# A minibinder interface on phage killer protein

The surface of phage killer protein covered by this 66-residue minibinder was built mainly from helices, with loops at its margins. It mixed nonpolar leucine, isoleucine and valine side chains with charged glutamates, lysines and arginine. All structures and binding outcomes described here were computed predictions, and none was measured in an experiment.

Target sequence: MNYLTEEEIMEINRQIIQYAGEGMIQVLDPNGLNSIVEAPQQTFFGREAYPTVWLKAAYYLQKLTKKHVFADGNKRTALEATKVFLLLNNINVKFHGIEAGQMVLDVTNSPDSEEVMLKVARYLKNHQIKNKSE

Starting binder sequence: MTAEEVLKILNTPEFKRTNEQGSPLKIDTLEIIMKSPDLTRMQKIKLVVKADINNGFIDQDFKVLK

Backbone model:
């Protein structure tokens, strides 16, 4: 399993803000960012806290969306970091920017709960691009 | 195909149009980036981010994803 690092998530944020031409490139919550990087890798008594690639991806998406670790671009960073994580694990997902944006808005407007995370994981899995696309 | 050739394709108008339809060209381009032996992991990440900004996957107009 290939996990994201703090440096990689920070670089995704930096590029998004730099390319946008406005906003501040700054980490507001370094401890929050560290927690987001570590939690998908956690095990307790030999059991993974997030036992599927889809739950790990959903964890990144949900926590980066809601914890406001960056000064700007948290939602865009959450979406792109999640896609990058899946690509690093040989998984490509099909959704357009509008569909992806709506998913992130739904997460933003929902509780920071395990139930929402399971819905996100199911959504990402159902949008996986297979070897034989149509 | 080299990473530089992939980058040139990513910046063409034809790629952006193809990407909206989810064509094999878009899928092949991202897969080639991720599997390139000539790129470090960080370089792969940077190219994927640039491609997603250029093809509109990342909405930079601040209306939906600030």
């Amino acid at each position: 399993m290939n996990y994201l690092t703090e440096e990689e998530i920070m670089e995704i944020n930096r590029q998004i803000i730099q390319y946008a031409g406005e906003g501040m490139i700054q980490v507001l919550d370094p401890n929050g960012l560290n927690s987001i990087v570590e939690a998908p890798q956690q095990t307790f008594f030999g059991r993974e806290a997030y036992p599927t690639v889809w739950l790990k991806a959903a964890y990144y998406l949900q926590k980066l969306t809601k914890k406001h670790v960056f000064a700007d671009g948290n939602k865009r960073t959450a979406l792109e970091a999640t896609k990058v994580f899946l690509l690093l694990n040989n998984i490509n997902v099909k959704f357009h920017g509008i569909e992806a944006g709506q998913m992130v808005l739904d997460v933003t407007n929902s509780p920071d709960s395990e139930e929402v995370m399971l819905k996100v994981a199911r959504y990402l899995k159902n949008h996986q691009i297979k070897n034989k696309s149509e | 195909m080299t990473a530089e050739e992939v980058l040139k394709i990513l910046n063409t108008p034809e790629f952006k149009r193809t990407n909206e339809q989810g064509s094999p060209l878009k899928i092949d381009t991202l897969e080639i980036i991720m599997k390139s032996p000539d790129l470090t992991r960080m370089q792969k990440i940077k190219l994927v981010v640039k491609a997603d900004i250029n093809n509109g996957f990342i909405d930079q107009d601040f209306k939906v994803l600030k």

In the starting model, binder helix 4 lay across the target's Ile12, Val84 and Leu87. Helix 3 flanked it near target Leu88 and Ile129, while helix 5 reached target Arg76, Leu79 and Phe95. Each variant combined several swaps in the binder and was ranked against the best design so far, from which it was made.

## Helix 4 and its flanks

Predicted affinity following I27V, K35I, I53R and F62Y turned out lower. The shorter binder Val27 only grazed target Ile129, Arg53 kept target Tyr19 but lost Ile16, and position 35 stayed off the interface. Binder Tyr62 added target Leu79, while Phe57 exchanged target Leu79, Lys83 and Phe95 for His96. No single change could be blamed, and the starting design was kept.

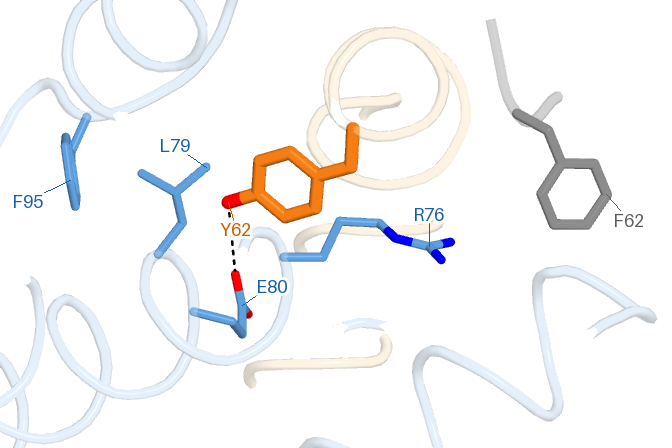
F62Y near target Arg76 and Leu79, with the old binder laid onto the new pose, the old side chain gray, the new one orange and target residues blue. In every panel, a dashed line is a polar contact in that particular model; the text follows the consensus of the predictions, so the two can differ.

Where I45V, D59I and K66E were made, modelled affinity fell steeply. Binder Ile45 had rested against target Glu8, Ile12 and Val84, Asp59 had brushed target Arg76, and Lys66 had shared a backbone hydrogen bond with target Gly73. The variant could not be placed reliably, so its contacts were unknown. Shortening the nonpolar side chain at position 45 was one plausible cause.

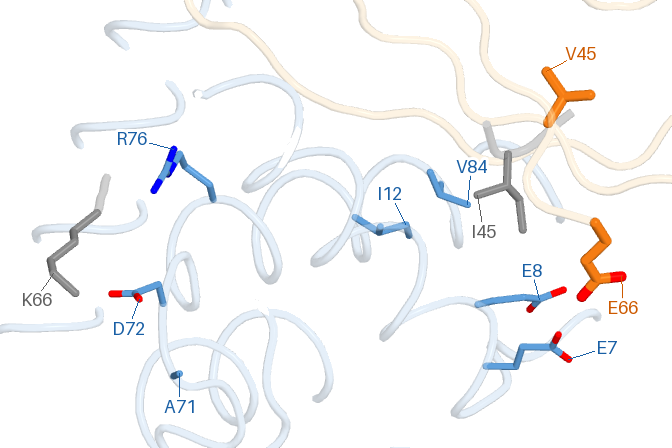
I45V and K66E, with the variant laid onto the earlier pose, beside target Glu8, Ile12, Asp72 and Val84.

For the L30I, R41Q and K46Q variant, the computed strength of binding persisted at about the same level. Binder Gln41 kept the hydrogen bond to the target's Tyr3 backbone and replaced the salt bridge to Glu8 with a hydrogen bond. Gln46 bonded to target Glu11 and Gln15, and Ile30 reached target Leu87. Neutral amides thus appeared able to stand in for the charges, although the added packing could have masked a cost. The swaps were not retained.

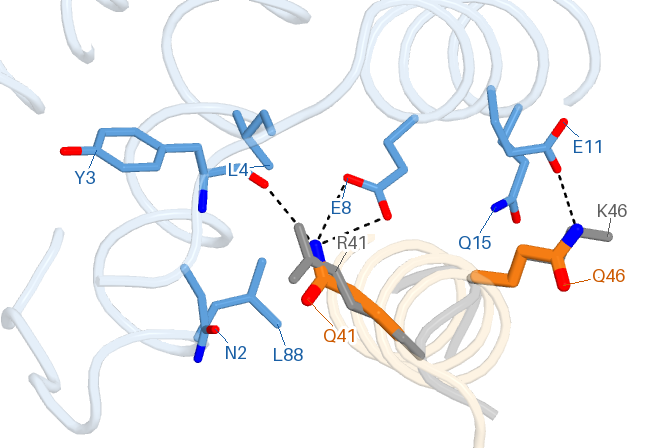
R41Q and K46Q with target Tyr3, Glu8, Glu11 and Gln15.

When the binder underwent K35T, M42N and D52G, its complex was predicted to form about as readily, and the starting design again stayed. Binder Thr35 made no lasting contact, and Asn42 gave up methionine's packing against target Glu7, Glu8 and Glu11. Gly52 removed both a salt bridge to target Lys83 and a like-charge approach to Glu80, effects that may have offset each other.

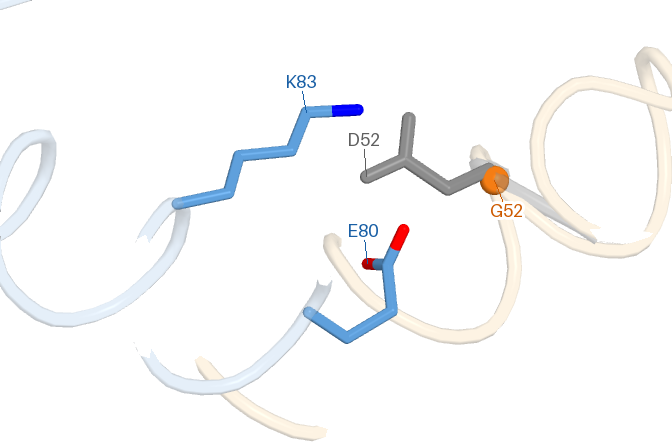
D52G beside target Glu80 and Lys83.

The swaps L30F, R41P and D52T left the binder's predicted hold looser. The pose moved, with binder Phe30 meeting target Leu87 and Thr52 losing target Lys83. Pro41 surrendered arginine's links to target Tyr3 and Leu88 and scarcely reached Glu8. Proline cannot donate a hydrogen bond, which may explain why this variant fared differently from the one carrying glutamine there.

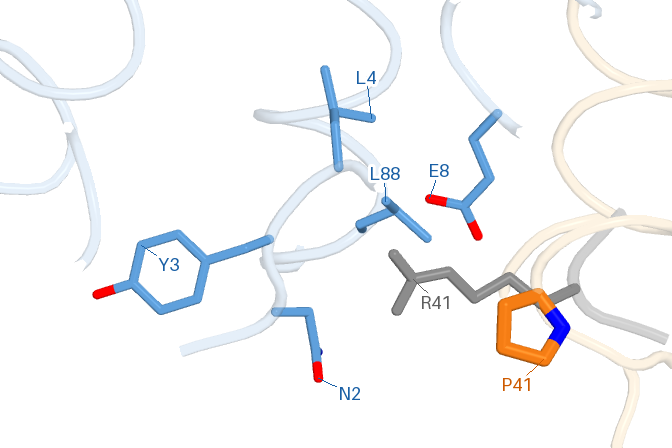
R41P with target Tyr3, Glu8 and Leu88.

## The binder's loops and neighbouring helices

When E20M, G56Y and F57Y were modelled, the complex was stabilized, and this became the best design so far. In an altered pose, binder position 57 left target Leu79, Lys83 and Phe95 to lie against Tyr19, while binder Asp61 gained target Ile98. In the loops, Met20 had no stable partner and Tyr56 only skimmed target Glu80. These contacts did not clearly explain the gain.

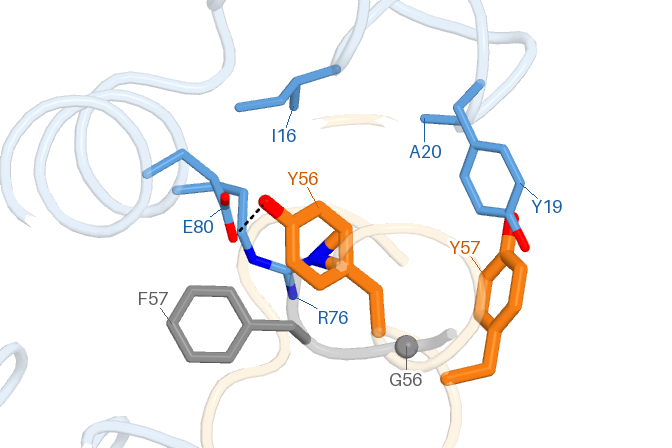
F57Y and G56Y near target Tyr19, Arg76 and Glu80, with the old binder laid onto the new pose.

On this new background, expected affinity following Q21I, E31K, D52R and I53L turned out lower. Binder Arg52 formed a salt bridge with target Glu80, and Leu53 spread onto target Gln15 and Ile16. However, Ile21 lost a hydrogen bond to target His96, Lys31 lost one to target Ser133, and binder Val49 left target Ile12. The losses may have outweighed an attractive new charge pair.

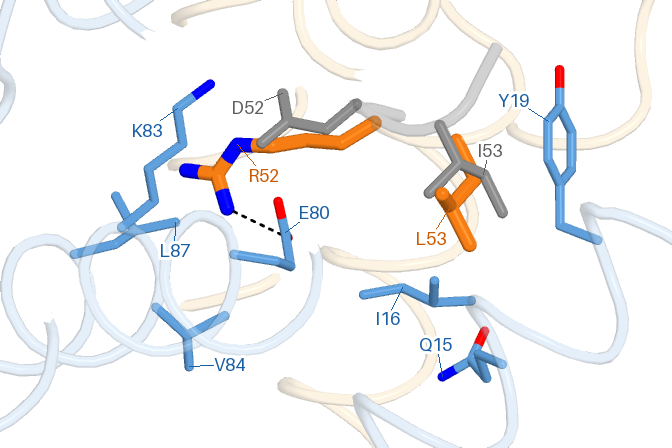
D52R and I53L with target Gln15, Ile16, Tyr19, Glu80 and Lys83.

Where Q21S, K35R, I45Q and L65F were made, predicted affinity slipped. Binder Ser21 largely withdrew from target Lys94 and His96, Arg35 found no partner, and Phe65 moved from target Arg76 to Gly101 and Leu105. Gln45 kept isoleucine's neighbours but set a polar amide against target Ile12 and Val84, which probably offered little in return for the water it had to shed.

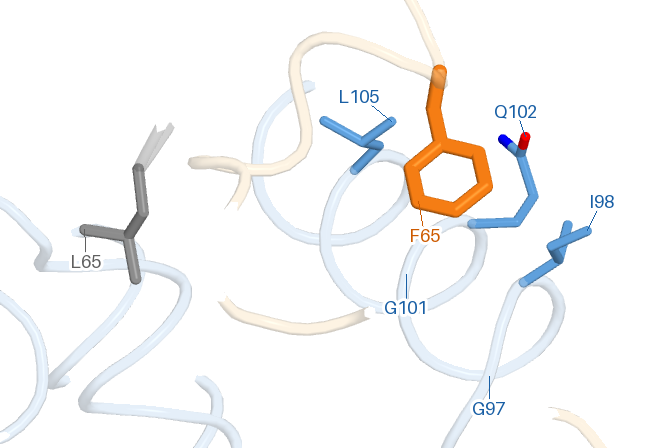
L65F near target Gly101 and Leu105, with the old binder laid onto the new pose.

For the E31Q, Y56Q and Y57K variant, the modelled strength of binding shrank. Binder Gln31 hydrogen-bonded to target Asn92 in place of Ser133, Gln56 remained marginal, and Lys57 still lay against target Tyr19. A flexible lysine may have been a poorer packing partner than an aromatic ring. Helix 5 also lost contacts with target Ile98 and Leu79, though it gained Leu105.

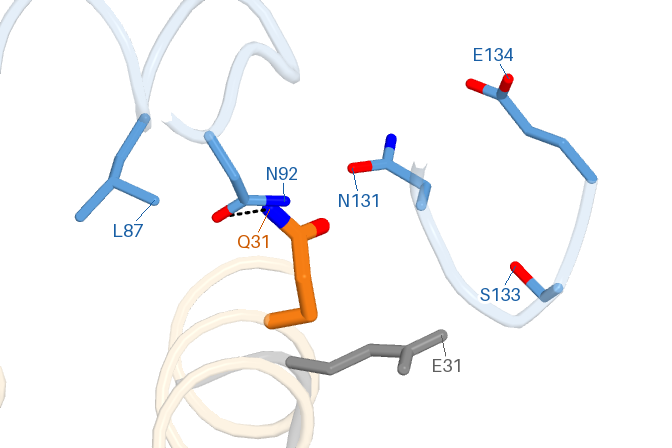
E31Q with target Asn92, Asn131 and Ser133.

## Helices 3 and 4 along the target surface

Once the binder underwent K35Q, I45S and F62N, its complex was expected to form less readily. Binder Gln35 hardly met the target, and Asn62 lost the ring's packing against target Lys75, Arg76, Leu79, Gly101 and Val104. Small, polar Ser45 barely reached target Ile12 and Val84. Although not isolated, this swap again suggested a need for nonpolar bulk at position 45.

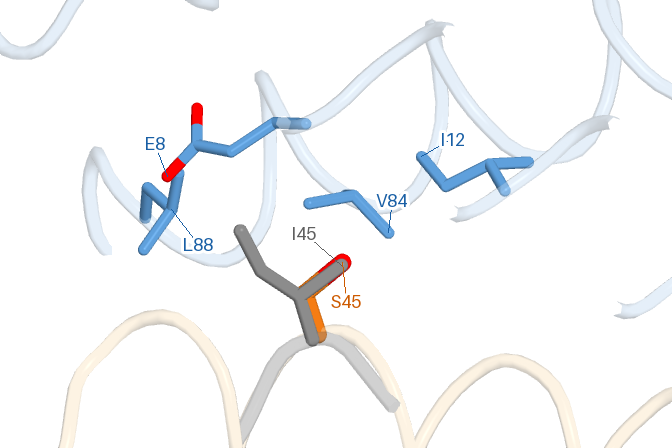
I45S with target Glu8, Ile12 and Val84.

The effect of R41P, K46I and D59L was a far looser predicted hold. Binder Ile46 preserved packing against target Glu11 and Gln15, and Leu59 gained target Gly97 and Ile98. Pro41 once more lost the hydrogen bond to target Tyr3 and the salt bridge to Glu8, a likely contributor, while binder Val48 came away from target Leu87.

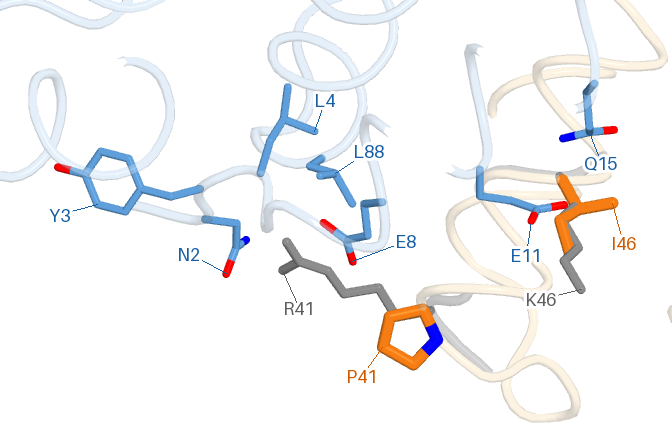
R41P and K46I with target Tyr3, Glu8, Glu11 and Gln15.

When E31S, K35L and Y57E were modelled, the complex was strongly destabilized. Binder Ser31 no longer bonded to target Ser133, Leu35 stayed out of contact, and Glu57 lost target Tyr19 without finding another partner. A carboxylate favors water and offers little nonpolar surface, so it was plausibly a poor substitute for the ring.

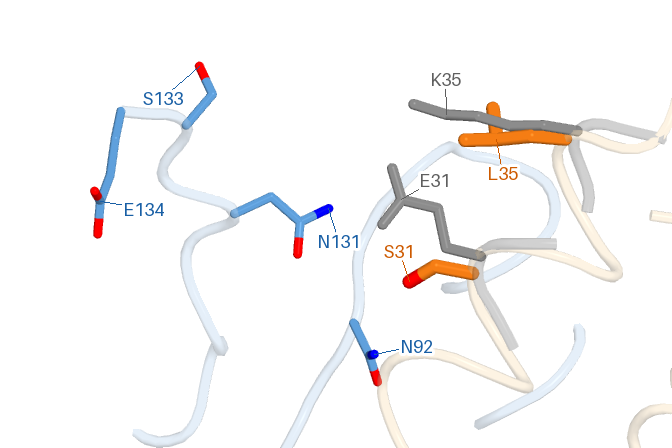
E31S and K35L with target Asn92, Asn131 and Ser133.

Computed affinity following V48E, N54M, D59N and L65F turned out much lower. The binder shifted, and neither Met54 nor Asn59 held a contact. Binder Glu48 placed a charge against target Leu87 and close to the similarly charged Glu80. That mismatch may have outweighed the broad packing of binder Phe65, which extended from target Lys75 and Leu79 to Val104.

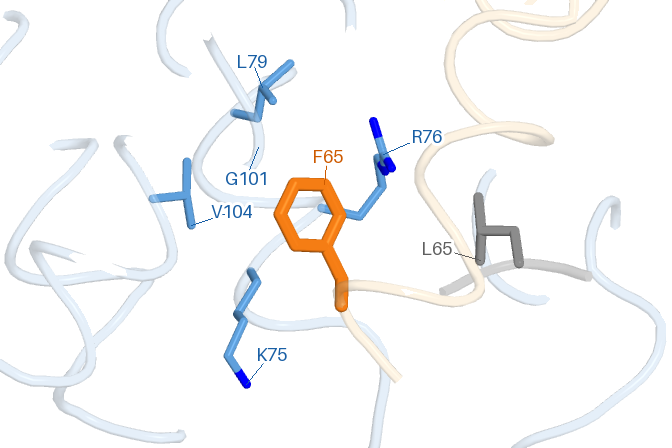
L65F near target Lys75, Arg76, Leu79 and Val104, with the old binder laid onto the new pose.

Where M20D, L30I and I53L were made, predicted affinity climbed, and all three were carried forward. Binder Asp20 formed a salt bridge with target Lys94 where methionine had lacked a partner. Ile30 settled against target Leu87, and Leu53 added target Gln15 and Ile16 to its Tyr19 contact. Both L30I and I53L had appeared in variants that brought no gain, so any benefit from them seemed to depend on the accompanying swaps.

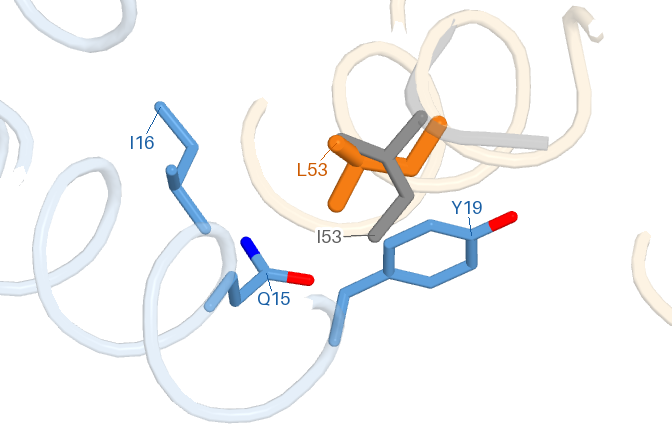
I53L with target Gln15, Ile16 and Tyr19.

## Helix 5 and the adjoining turns of helix 4

For the L53I, Y57F, D61V and F62N variant, the predicted strength of binding grew, making it the best design so far. Binder Tyr57 had by then lost steady contact, whereas Phe57 nestled among target Leu79, Lys83, Phe95, His96, Gly97 and Ala100. Removing the hydroxyl may have eased burial of the ring. Binder Val61 took over packing against target Leu79 as Asn62 hydrogen-bonded to target Arg76, and Ile53 retained only target Tyr19.

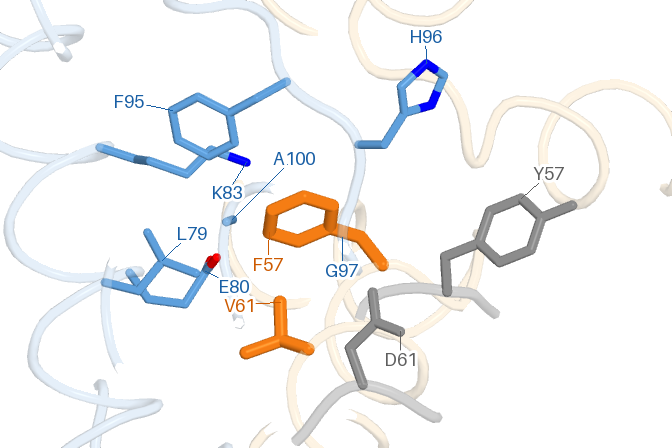
Y57F and D61V with target Leu79, Lys83, Phe95 and Gly97.

When that design underwent V48F, K50F and V61K, its complex was predicted to form far less readily. Binder Phe48 touched more of the target, adding Lys83 and Val84, but the pose changed and helix 3 lost contacts with target Ile129 and Leu88. The larger ring may have wedged the surfaces apart. Binder Phe50 remained peripheral, and Lys61 abandoned valine's packing against target Leu79 and Gly97.

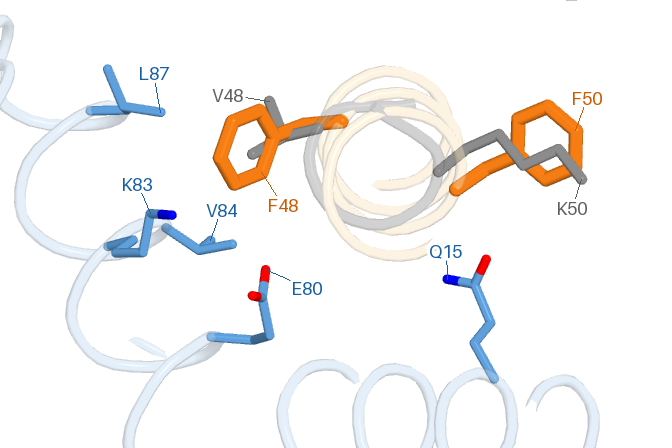
V48F and K50F with target Gln15, Lys83, Val84 and Leu87.

With Q21F, K46R and V64I, the binder's modelled hold became looser. Binder Arg46 gained a salt bridge to target Glu11 but approached the positive Arg14, and Ile64 exchanged target Gln102 for Leu105. Phe21 moved from target Phe95 to Lys83 and His96, while binder Phe57 lost target Leu79 and Phe95. The two binder rings may have competed for the same surface.

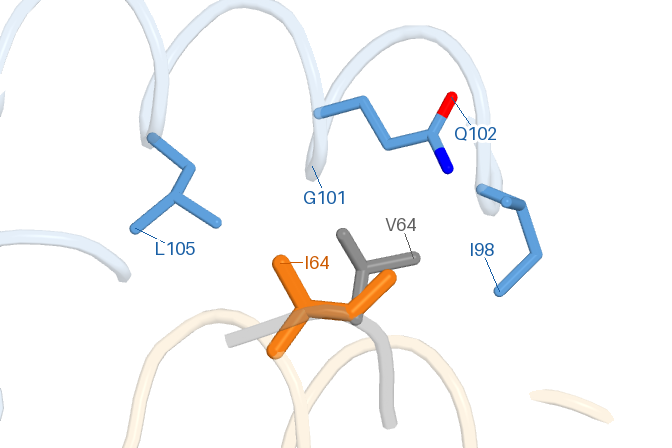
V64I with target Ile98, Gly101, Gln102 and Leu105.

When K46M, K50E and V64F were modelled, the complex was greatly destabilized. Binder Met46 kept lysine's partners, and Glu50 gained a hydrogen bond to target Gln15. Phe64 traded target Ile98 for Leu105, and binder Phe57 lost target Phe95 and Ala100. Extra bulk at position 64 may have unseated helix 5, as both variants that enlarged it disturbed Phe57.

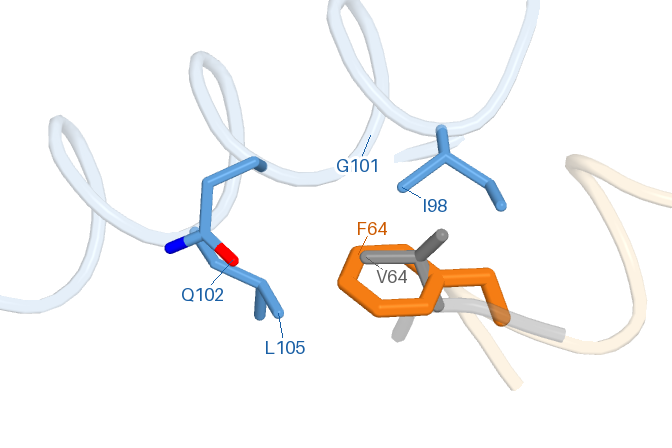
V64F with target Ile98, Gly101, Gln102 and Leu105.

Predicted affinity following R41K, I53L and F57Y turned out far lower. Binder Lys41 preserved arginine's interactions, and Leu53 added target Gln15. Tyr57 kept only target His96 and Gly97, while binder Asp59 and Gln60 also lost contacts. The hydroxyl was the likeliest cause in this pose, although the same swap had earlier accompanied a gain when the ring moved to target Tyr19.

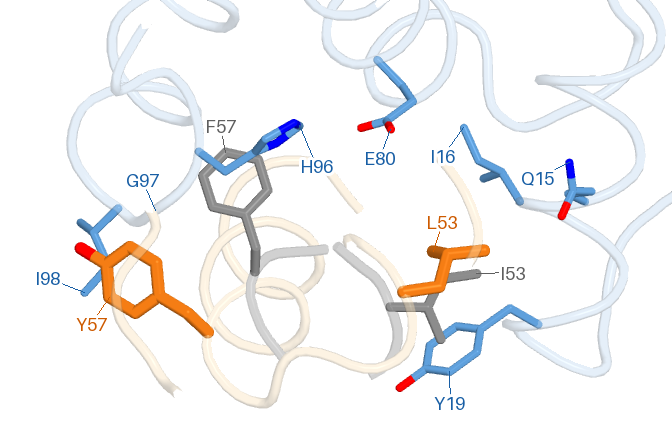
F57Y and I53L with target Gln15, Tyr19, His96 and Gly97.

## The interface as a whole

The best design overall came from the L53I, Y57F, D61V and F62N variant. It differed from the start by E20D, L30I, G56Y, D61V and F62N, ranked far above it in predicted binding, and had a confidently modelled interface.

Final binder sequence: MTAEEVLKILNTPEFKRTNDQGSPLKIDTIEIIMKSPDLTRMQKIKLVVKADINNYFIDQVNKVLK

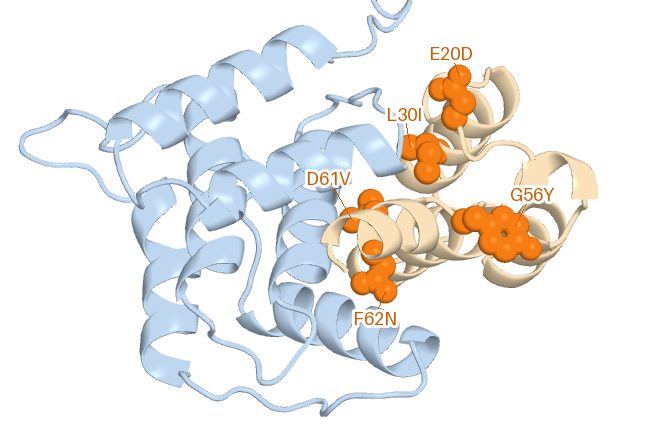
The whole final complex, with the target pale blue, the binder pale orange and side chains that differ from the start as orange spheres.

Because swaps always came in groups, the target's preferences could only be inferred. The predictions favored an aliphatic core of binder Ile45, Val48 and Val49 against target Ile12, Val84 and Leu87, flanked by binder Ile30 and Met34, with isoleucine or leucine at position 53 against target Tyr19. They also favored a long hydrogen-bond donor at binder position 41, able to reach target Tyr3 and Glu8. On helix 5, the preferred combination was Phe57 between target Leu79 and Phe95, compact valines at positions 61 and 64, and Asn62 against target Arg76.

The predictions disfavored variants with proline at binder position 41, smaller or polar residues at 45, charge or a large ring at 48, charge at 57 or added bulk at 64. In the final pose they favored phenylalanine over tyrosine at 57, and side chains that fitted without displacing their neighbours over those that simply touched more of the target.